# Designing a nanobody against a Blastopirellula cupin domain protein

An aspartate in a short helix, flanked by a glutamate and a histidine, was the landmark of this site on a cupin domain protein from Blastopirellula. All structures and effects below were computed, not measured, with each outcome resting on a model's assessment of the interface.

Target: MDIFNLDEVPAFTTKDSSEIRELLSHRNSAIRQQSLAEARIPIGRQTIAHYHKKTEEIYYITQGTAEMKIDGEVQSVTVGDAIAIPPGATHQITNTGAVELRLLCCCAPPYEDHDTVLLED

Starting nanobody: EVQLVESGGGLVQAGGSLGLSCSASGLDIRFMQEGWYRQAPGKQREFVARIAIEGVIEYADTVKGRFTISRDNAKNTVYLQMNSLKPEDTAVYYCSSVFRFLARYWGQGTLVTVSS

Numbering runs sequentially along each chain, without an antibody scheme. Every swap was made in the binder, on the running best.

## 1. Glu54 to Ser

Glu54 in CDR2 lay against the target's Glu112, Asp113 and His114, hydrogen bonding to the His114 side chain and nearby backbone. The swap seemed to hurt predicted binding. Serine hardly reached these residues, suggesting that the hydrogen bonds had outweighed any repulsion between the acids.

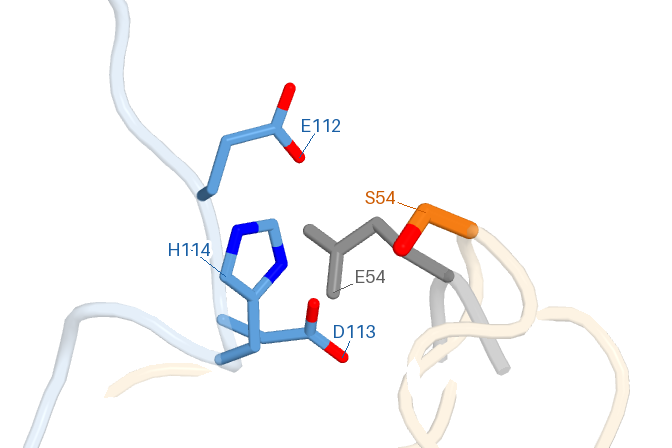
Glu54 to Ser beside Glu112, Asp113 and His114, with the old side chain gray, the new one orange and target residues blue. Throughout, dashed lines are the polar contacts of just the one model drawn; the description keeps to bonds found in a majority of the models.

## 2. Leu102 to Ile, Tyr105 to Asn

In CDR3, Leu102 rested on the target's Thr14, Ser18 and Ile20, while Tyr105 grazed Thr14 and Lys15. The pair compromised predicted affinity. Isoleucine traded Thr14 for Glu19, and asparagine made no lasting contact. Either change could have been responsible.

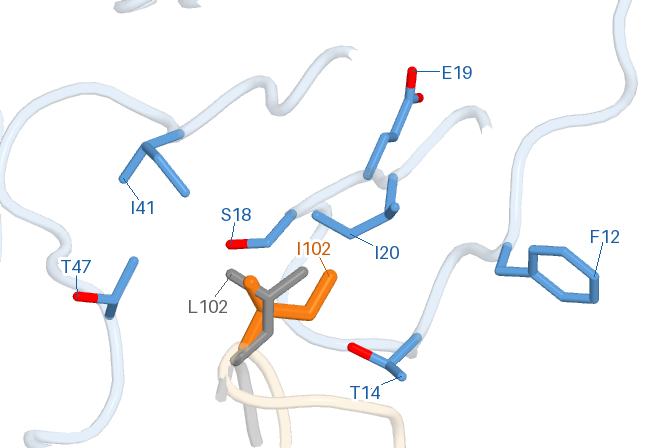
Leu102 to Ile near the target's Thr14, Ser18, Glu19 and Ile20.

## 3. Leu102 to Asn

This candidate changed only Leu102, the contact with target Thr14, Ser18 and Ile20. What followed for predicted binding was severe impairment. The model could not place the binder confidently, perhaps because a polar amide suited the greasy Ile20 poorly.

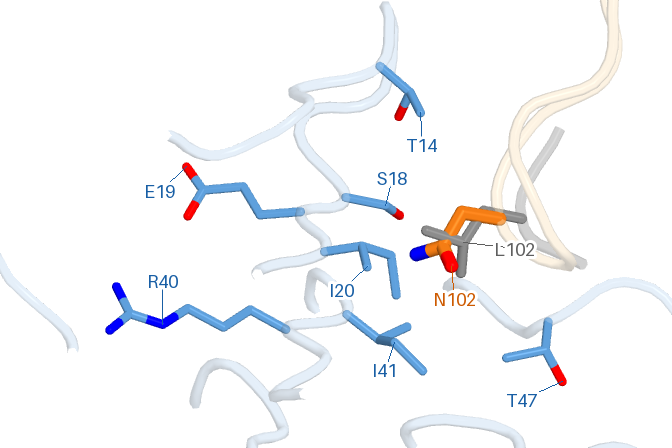
Leu102 to Asn near the target's Thr14, Ser18 and Ile20.

## 4. Ala52 to Leu

Ala52 in CDR2 sat against the target's Asp113 and His114. For modelled binding, the swap was harmful. Leucine kept both contacts, but the binder's Val56 left His114 and its Glu58 lost a salt bridge to target Lys53. The branched side chain may have unsettled the loop.

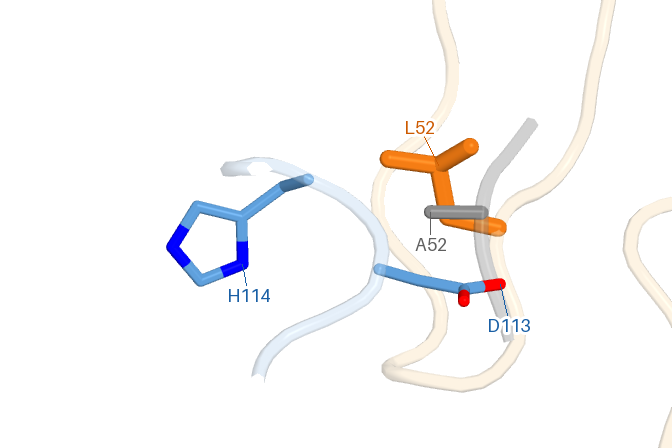
Ala52 to Leu beside the target's Asp113 and His114.

## 5. Leu102 to Gln

Glutamine replaced the leucine lying on target Thr14, Ser18 and Ile20. This seemed to hurt predicted binding badly. No reliable pose emerged, and with both amides faring alike, the position appeared to need a nonpolar side chain.

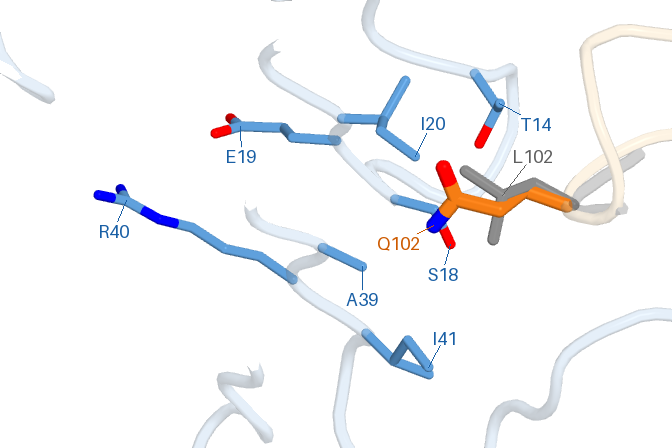
Leu102 to Gln near the target's Thr14, Ser18 and Ile20.

## 6. Gln33 to Arg

Gln33 in CDR1 only brushed the target's Asp113 and Thr116. The swap boosted predicted affinity and entered the running best. Arginine lay along Asp113, formed a salt bridge with it, and hydrogen bonded to the backbone of Asp113 and Thr116. Its reach and positive charge probably suited this acidic patch.

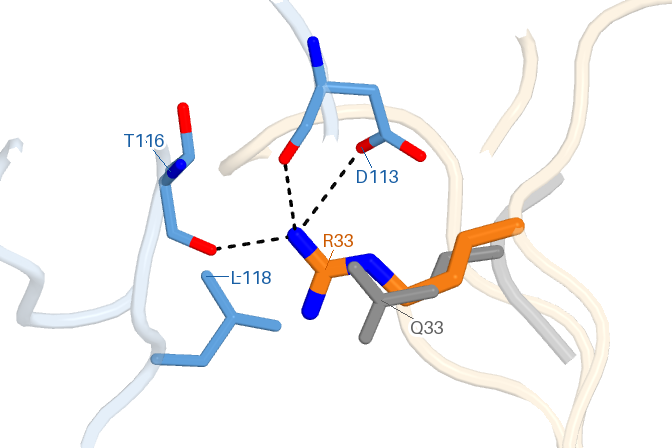
Gln33 to Arg with the target's Asp113, Thr116 and Leu118.

## 7. Arg33 to Val, Phe101 to Gly

Arg33 held target Asp113 and Thr116. Phe101 in CDR3 nestled among the target's Ile20, Thr47, His50 and Tyr111, with a backbone hydrogen bond to Ile48. Predicted binding was greatly impaired, and the pose became uncertain. A salt bridge and an aromatic ring went together, so the blame could not be divided.

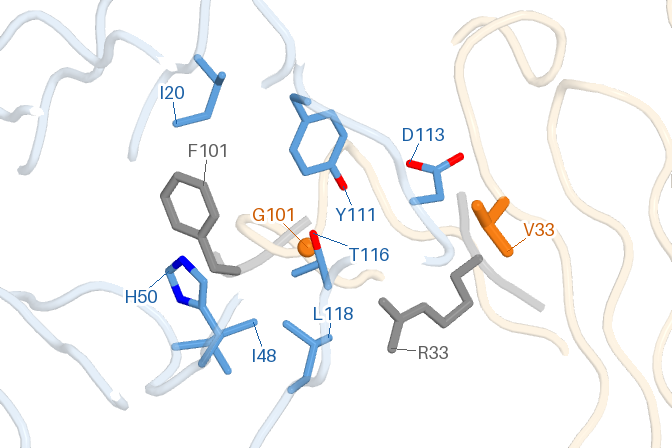
Arg33 to Val and Phe101 to Gly, with target residues including Ile20, His50, Tyr111 and Asp113.

## 8. Arg100 to Tyr, Arg104 to Lys

In CDR3, Arg100 touched the target's Ile20 and Tyr111 and paired with Glu22, close to the like-charged Arg27. Arg104 paired with target Glu120. For predicted binding, the swaps were inconsequential, and neither was kept. Tyrosine retained the packing and hydrogen bonded to Glu22, while lysine paired with Asp121 instead. Similar contacts may simply have replaced the old ones.

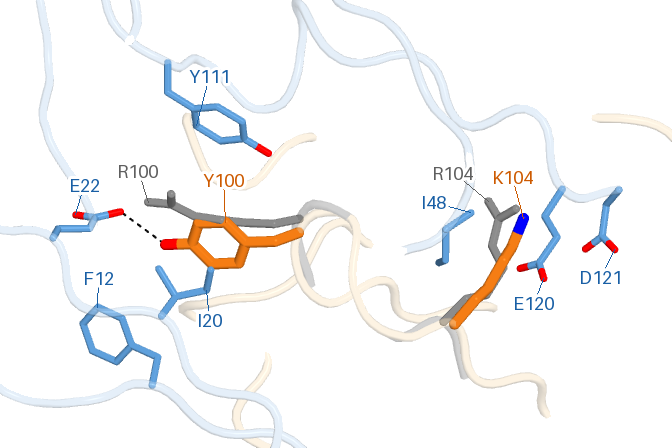
Arg100 to Tyr and Arg104 to Lys, with the target's Ile20, Glu22, Tyr111, Glu120 and Asp121.

## 9. Arg33 to Gly

Here Arg33, bonded to target Asp113 and Thr116, was changed alone. The swap seemed to hurt modelled binding. Glycine scarcely met Asp113, and the missing salt bridge and hydrogen bonds were the likely cost.

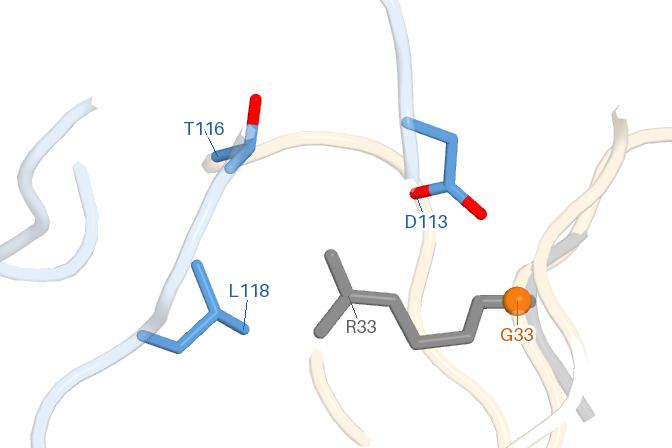
Arg33 to Gly with the target's Asp113, Thr116 and Leu118.

## 10. Phe101 to Val

Phe101 occupied the space between target Ile20, Thr47, His50 and Tyr111. The swap spared predicted affinity but was not carried forward. Valine gave up Ile20 and Tyr111 while keeping Thr47, His50 and the backbone bond to Ile48. Those may have sufficed, perhaps helped by a new hydrogen bond from the binder's Arg100 to Tyr111.

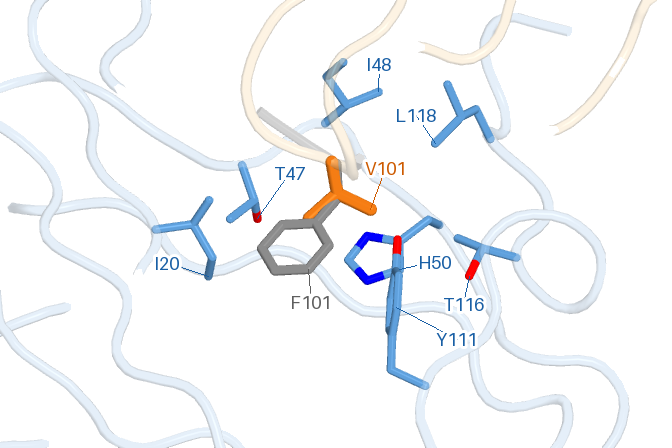
Phe101 to Val among the target's Ile20, Thr47, Ile48, His50 and Tyr111.

## 11. Ala52 to Tyr

Tyrosine replaced the alanine facing target Asp113 and His114. What followed for predicted binding was enhancement, and Tyr52 joined the running best. Its partners were unchanged, so the contacts alone did not explain the gain. A flat ring may have fitted against the helix better than leucine had.

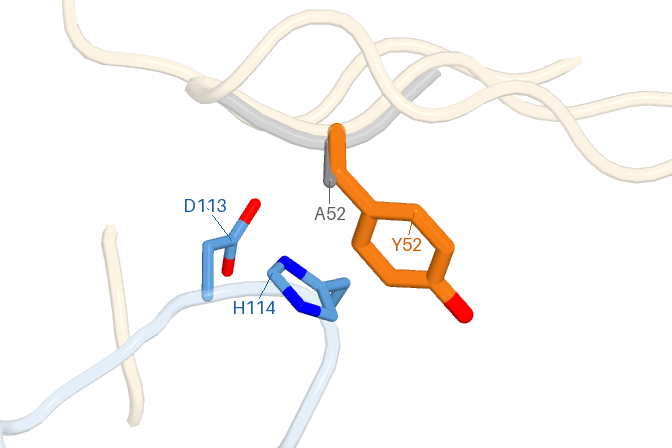
Ala52 to Tyr beside the target's Asp113 and His114.

## 12. Leu102 to Val

Leu102, still on target Thr14, Ser18 and Ile20, was shortened. For modelled binding this made no real difference, and leucine stayed. Valine lost Thr14 but held Ser18 and Ile20, suggesting that nonpolar character mattered more than length.

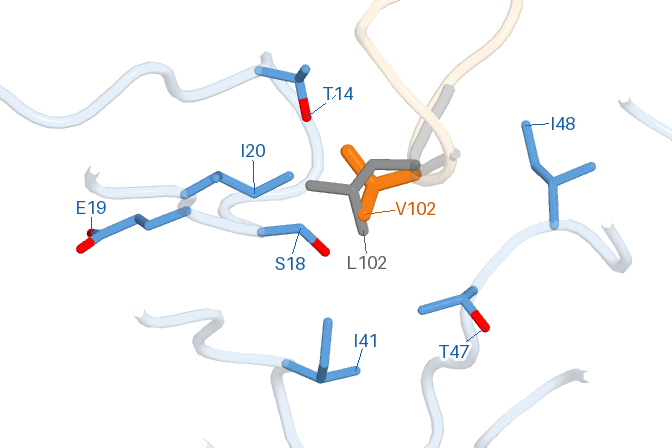
Leu102 to Val near the target's Thr14, Ser18 and Ile20.

## 13. Arg33 to Gln

By now Arg33 formed salt bridges with both Asp113 and Asp121 on the target, alongside its hydrogen bonds to backbone. Reverting it seemed to hurt predicted binding. Glutamine made only glancing contact with Asp113, so a shorter, neutral donor was apparently no substitute.

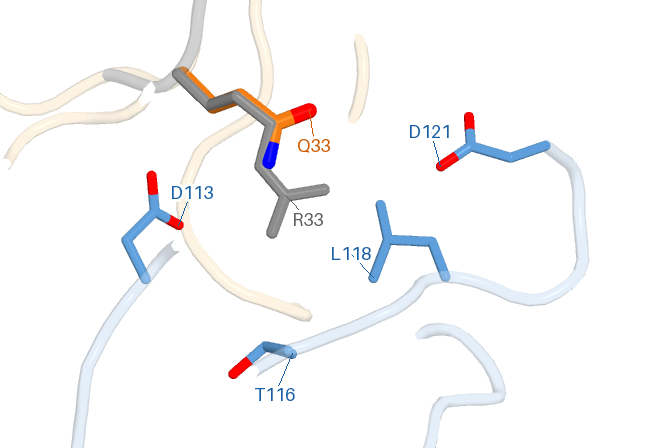
Arg33 to Gln with the target's Asp113, Thr116 and Asp121.

## 14. Glu54 to Arg

Glu54 hydrogen bonded to the target's helix while sitting near the acidic Glu112 and Asp113. The swap sharply compromised predicted affinity. Arginine gained a salt bridge to Glu112 and a hydrogen bond to target His26, but approached Arg27 and abandoned Asp113 and His114. As with serine, losing glutamate's hydrogen bonds probably mattered, and repulsion from Arg27 may have added to the cost.

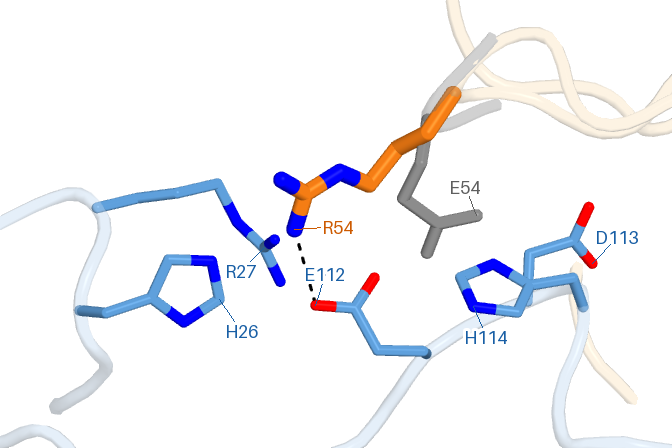
Glu54 to Arg with the target's His26, Arg27, Glu112, Asp113 and His114.

## 15. Phe101 to Trp

Phe101 contacted the target's Ile20, Thr47, His50 and Tyr111, and its backbone bonded to Ile48. The swap enhanced predicted binding, and Trp101 entered the running best. Tryptophan kept all of this and also reached target Ala39 and Cys105. The pocket had tolerated valine, but apparently had spare room that rewarded filling.

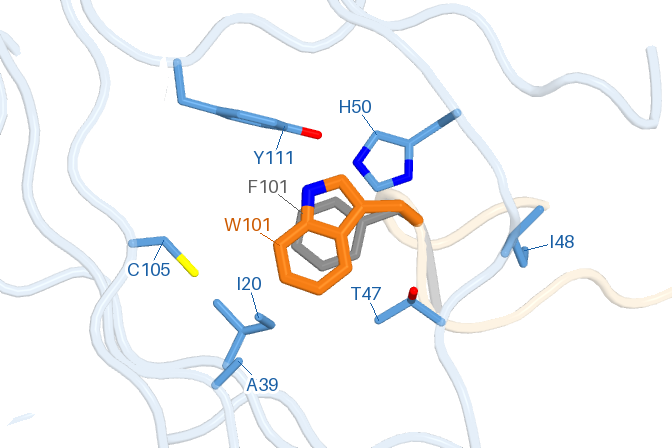
Phe101 to Trp among the target's Ile20, Ala39, Thr47, His50, Cys105 and Tyr111.

## 16. Tyr52 to Trp, Arg100 to Lys

Tyr52 lay on target Asp113 and His114, while Arg100 touched Ile20 and Tyr111 and paired with Glu22. For predicted binding, the combination was very harmful. Both new residues kept those partners, but the binder's Arg33 lost its packing on Asp113 and its hydrogen bonds to target backbone. Tryptophan may have crowded it, though neither swap was tested alone.

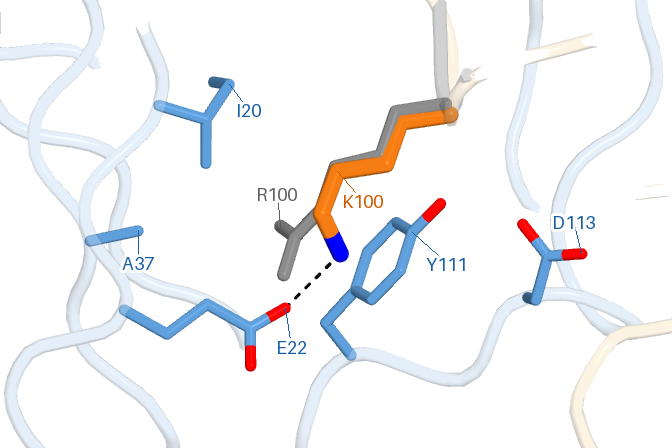
Arg100 to Lys near the target's Ile20, Glu22 and Tyr111.

## 17. Met32 to Phe, Arg100 to Trp

Met32 in CDR1 touched the target's Phe12, and Arg100 sat by Ile20, Glu22 and Tyr111, near Arg27. The pair seemed to help predicted binding and was kept. Phenylalanine stayed on Phe12, while tryptophan exchanged the salt bridge for packing on Glu22 and Ala37, retaining Ile20 and Tyr111. Added aromatic surface and relief from Arg27 were plausible reasons, but neither swap could take sole credit.

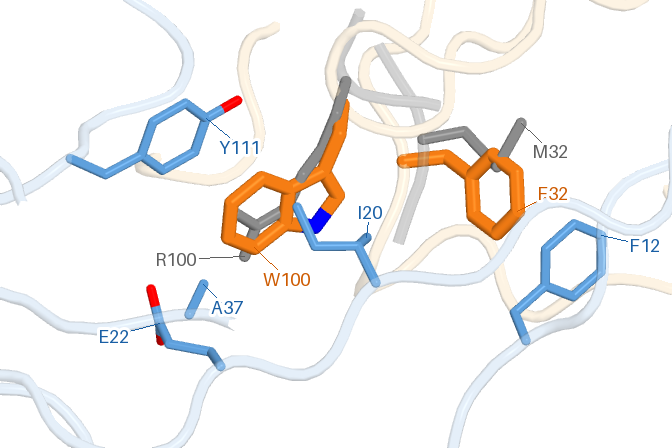
Met32 to Phe and Arg100 to Trp, with the target's Phe12, Ile20, Glu22, Ala37 and Tyr111.

## What this target wanted

Candidate 17 was the overall best, carrying Phe32, Arg33, Tyr52, Trp100 and Trp101. Its interface was confidently modelled, and its predicted binding was far better than the start's.

Final nanobody: EVQLVESGGGLVQAGGSLGLSCSASGLDIRFFREGWYRQAPGKQREFVARIYIEGVIEYADTVKGRFTISRDNAKNTVYLQMNSLKPEDTAVYYCSSVFWWLARYWGQGTLVTVSS

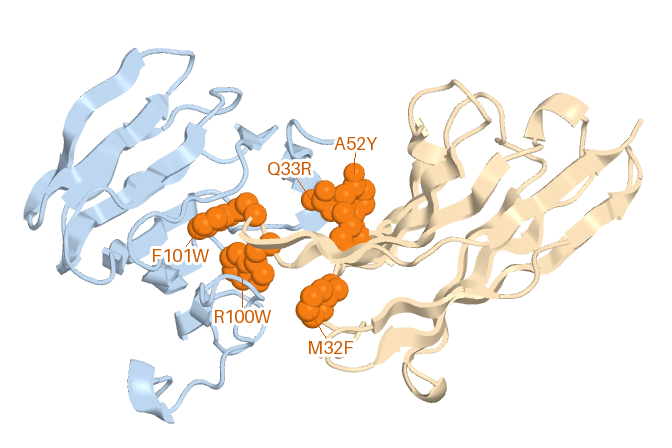
The final complex, with the target pale blue, the binder pale orange and the changed side chains as orange spheres.

At the target's Asp113 and His114, the predictions favored arginine at binder position 33 for charge pairing and backbone bonds, tyrosine at 52 for packing, and glutamate at 54 for hydrogen bonding, despite the acids beside it.

Around target Ile20, they favored hydrophobic CDR3 side chains: tryptophan at 101 to reach Ala39 and Cys105, and leucine or valine at 102. Tryptophan at 100 and phenylalanine at 32, the latter on target Phe12, were supported only as a pair.

The predictions argued against amides at 102, glycine or glutamine at 33, leucine at 52, and Trp52 combined with Lys100. They also disfavored serine and especially arginine at 54, where an obvious charge match did not make up for the lost hydrogen bonds.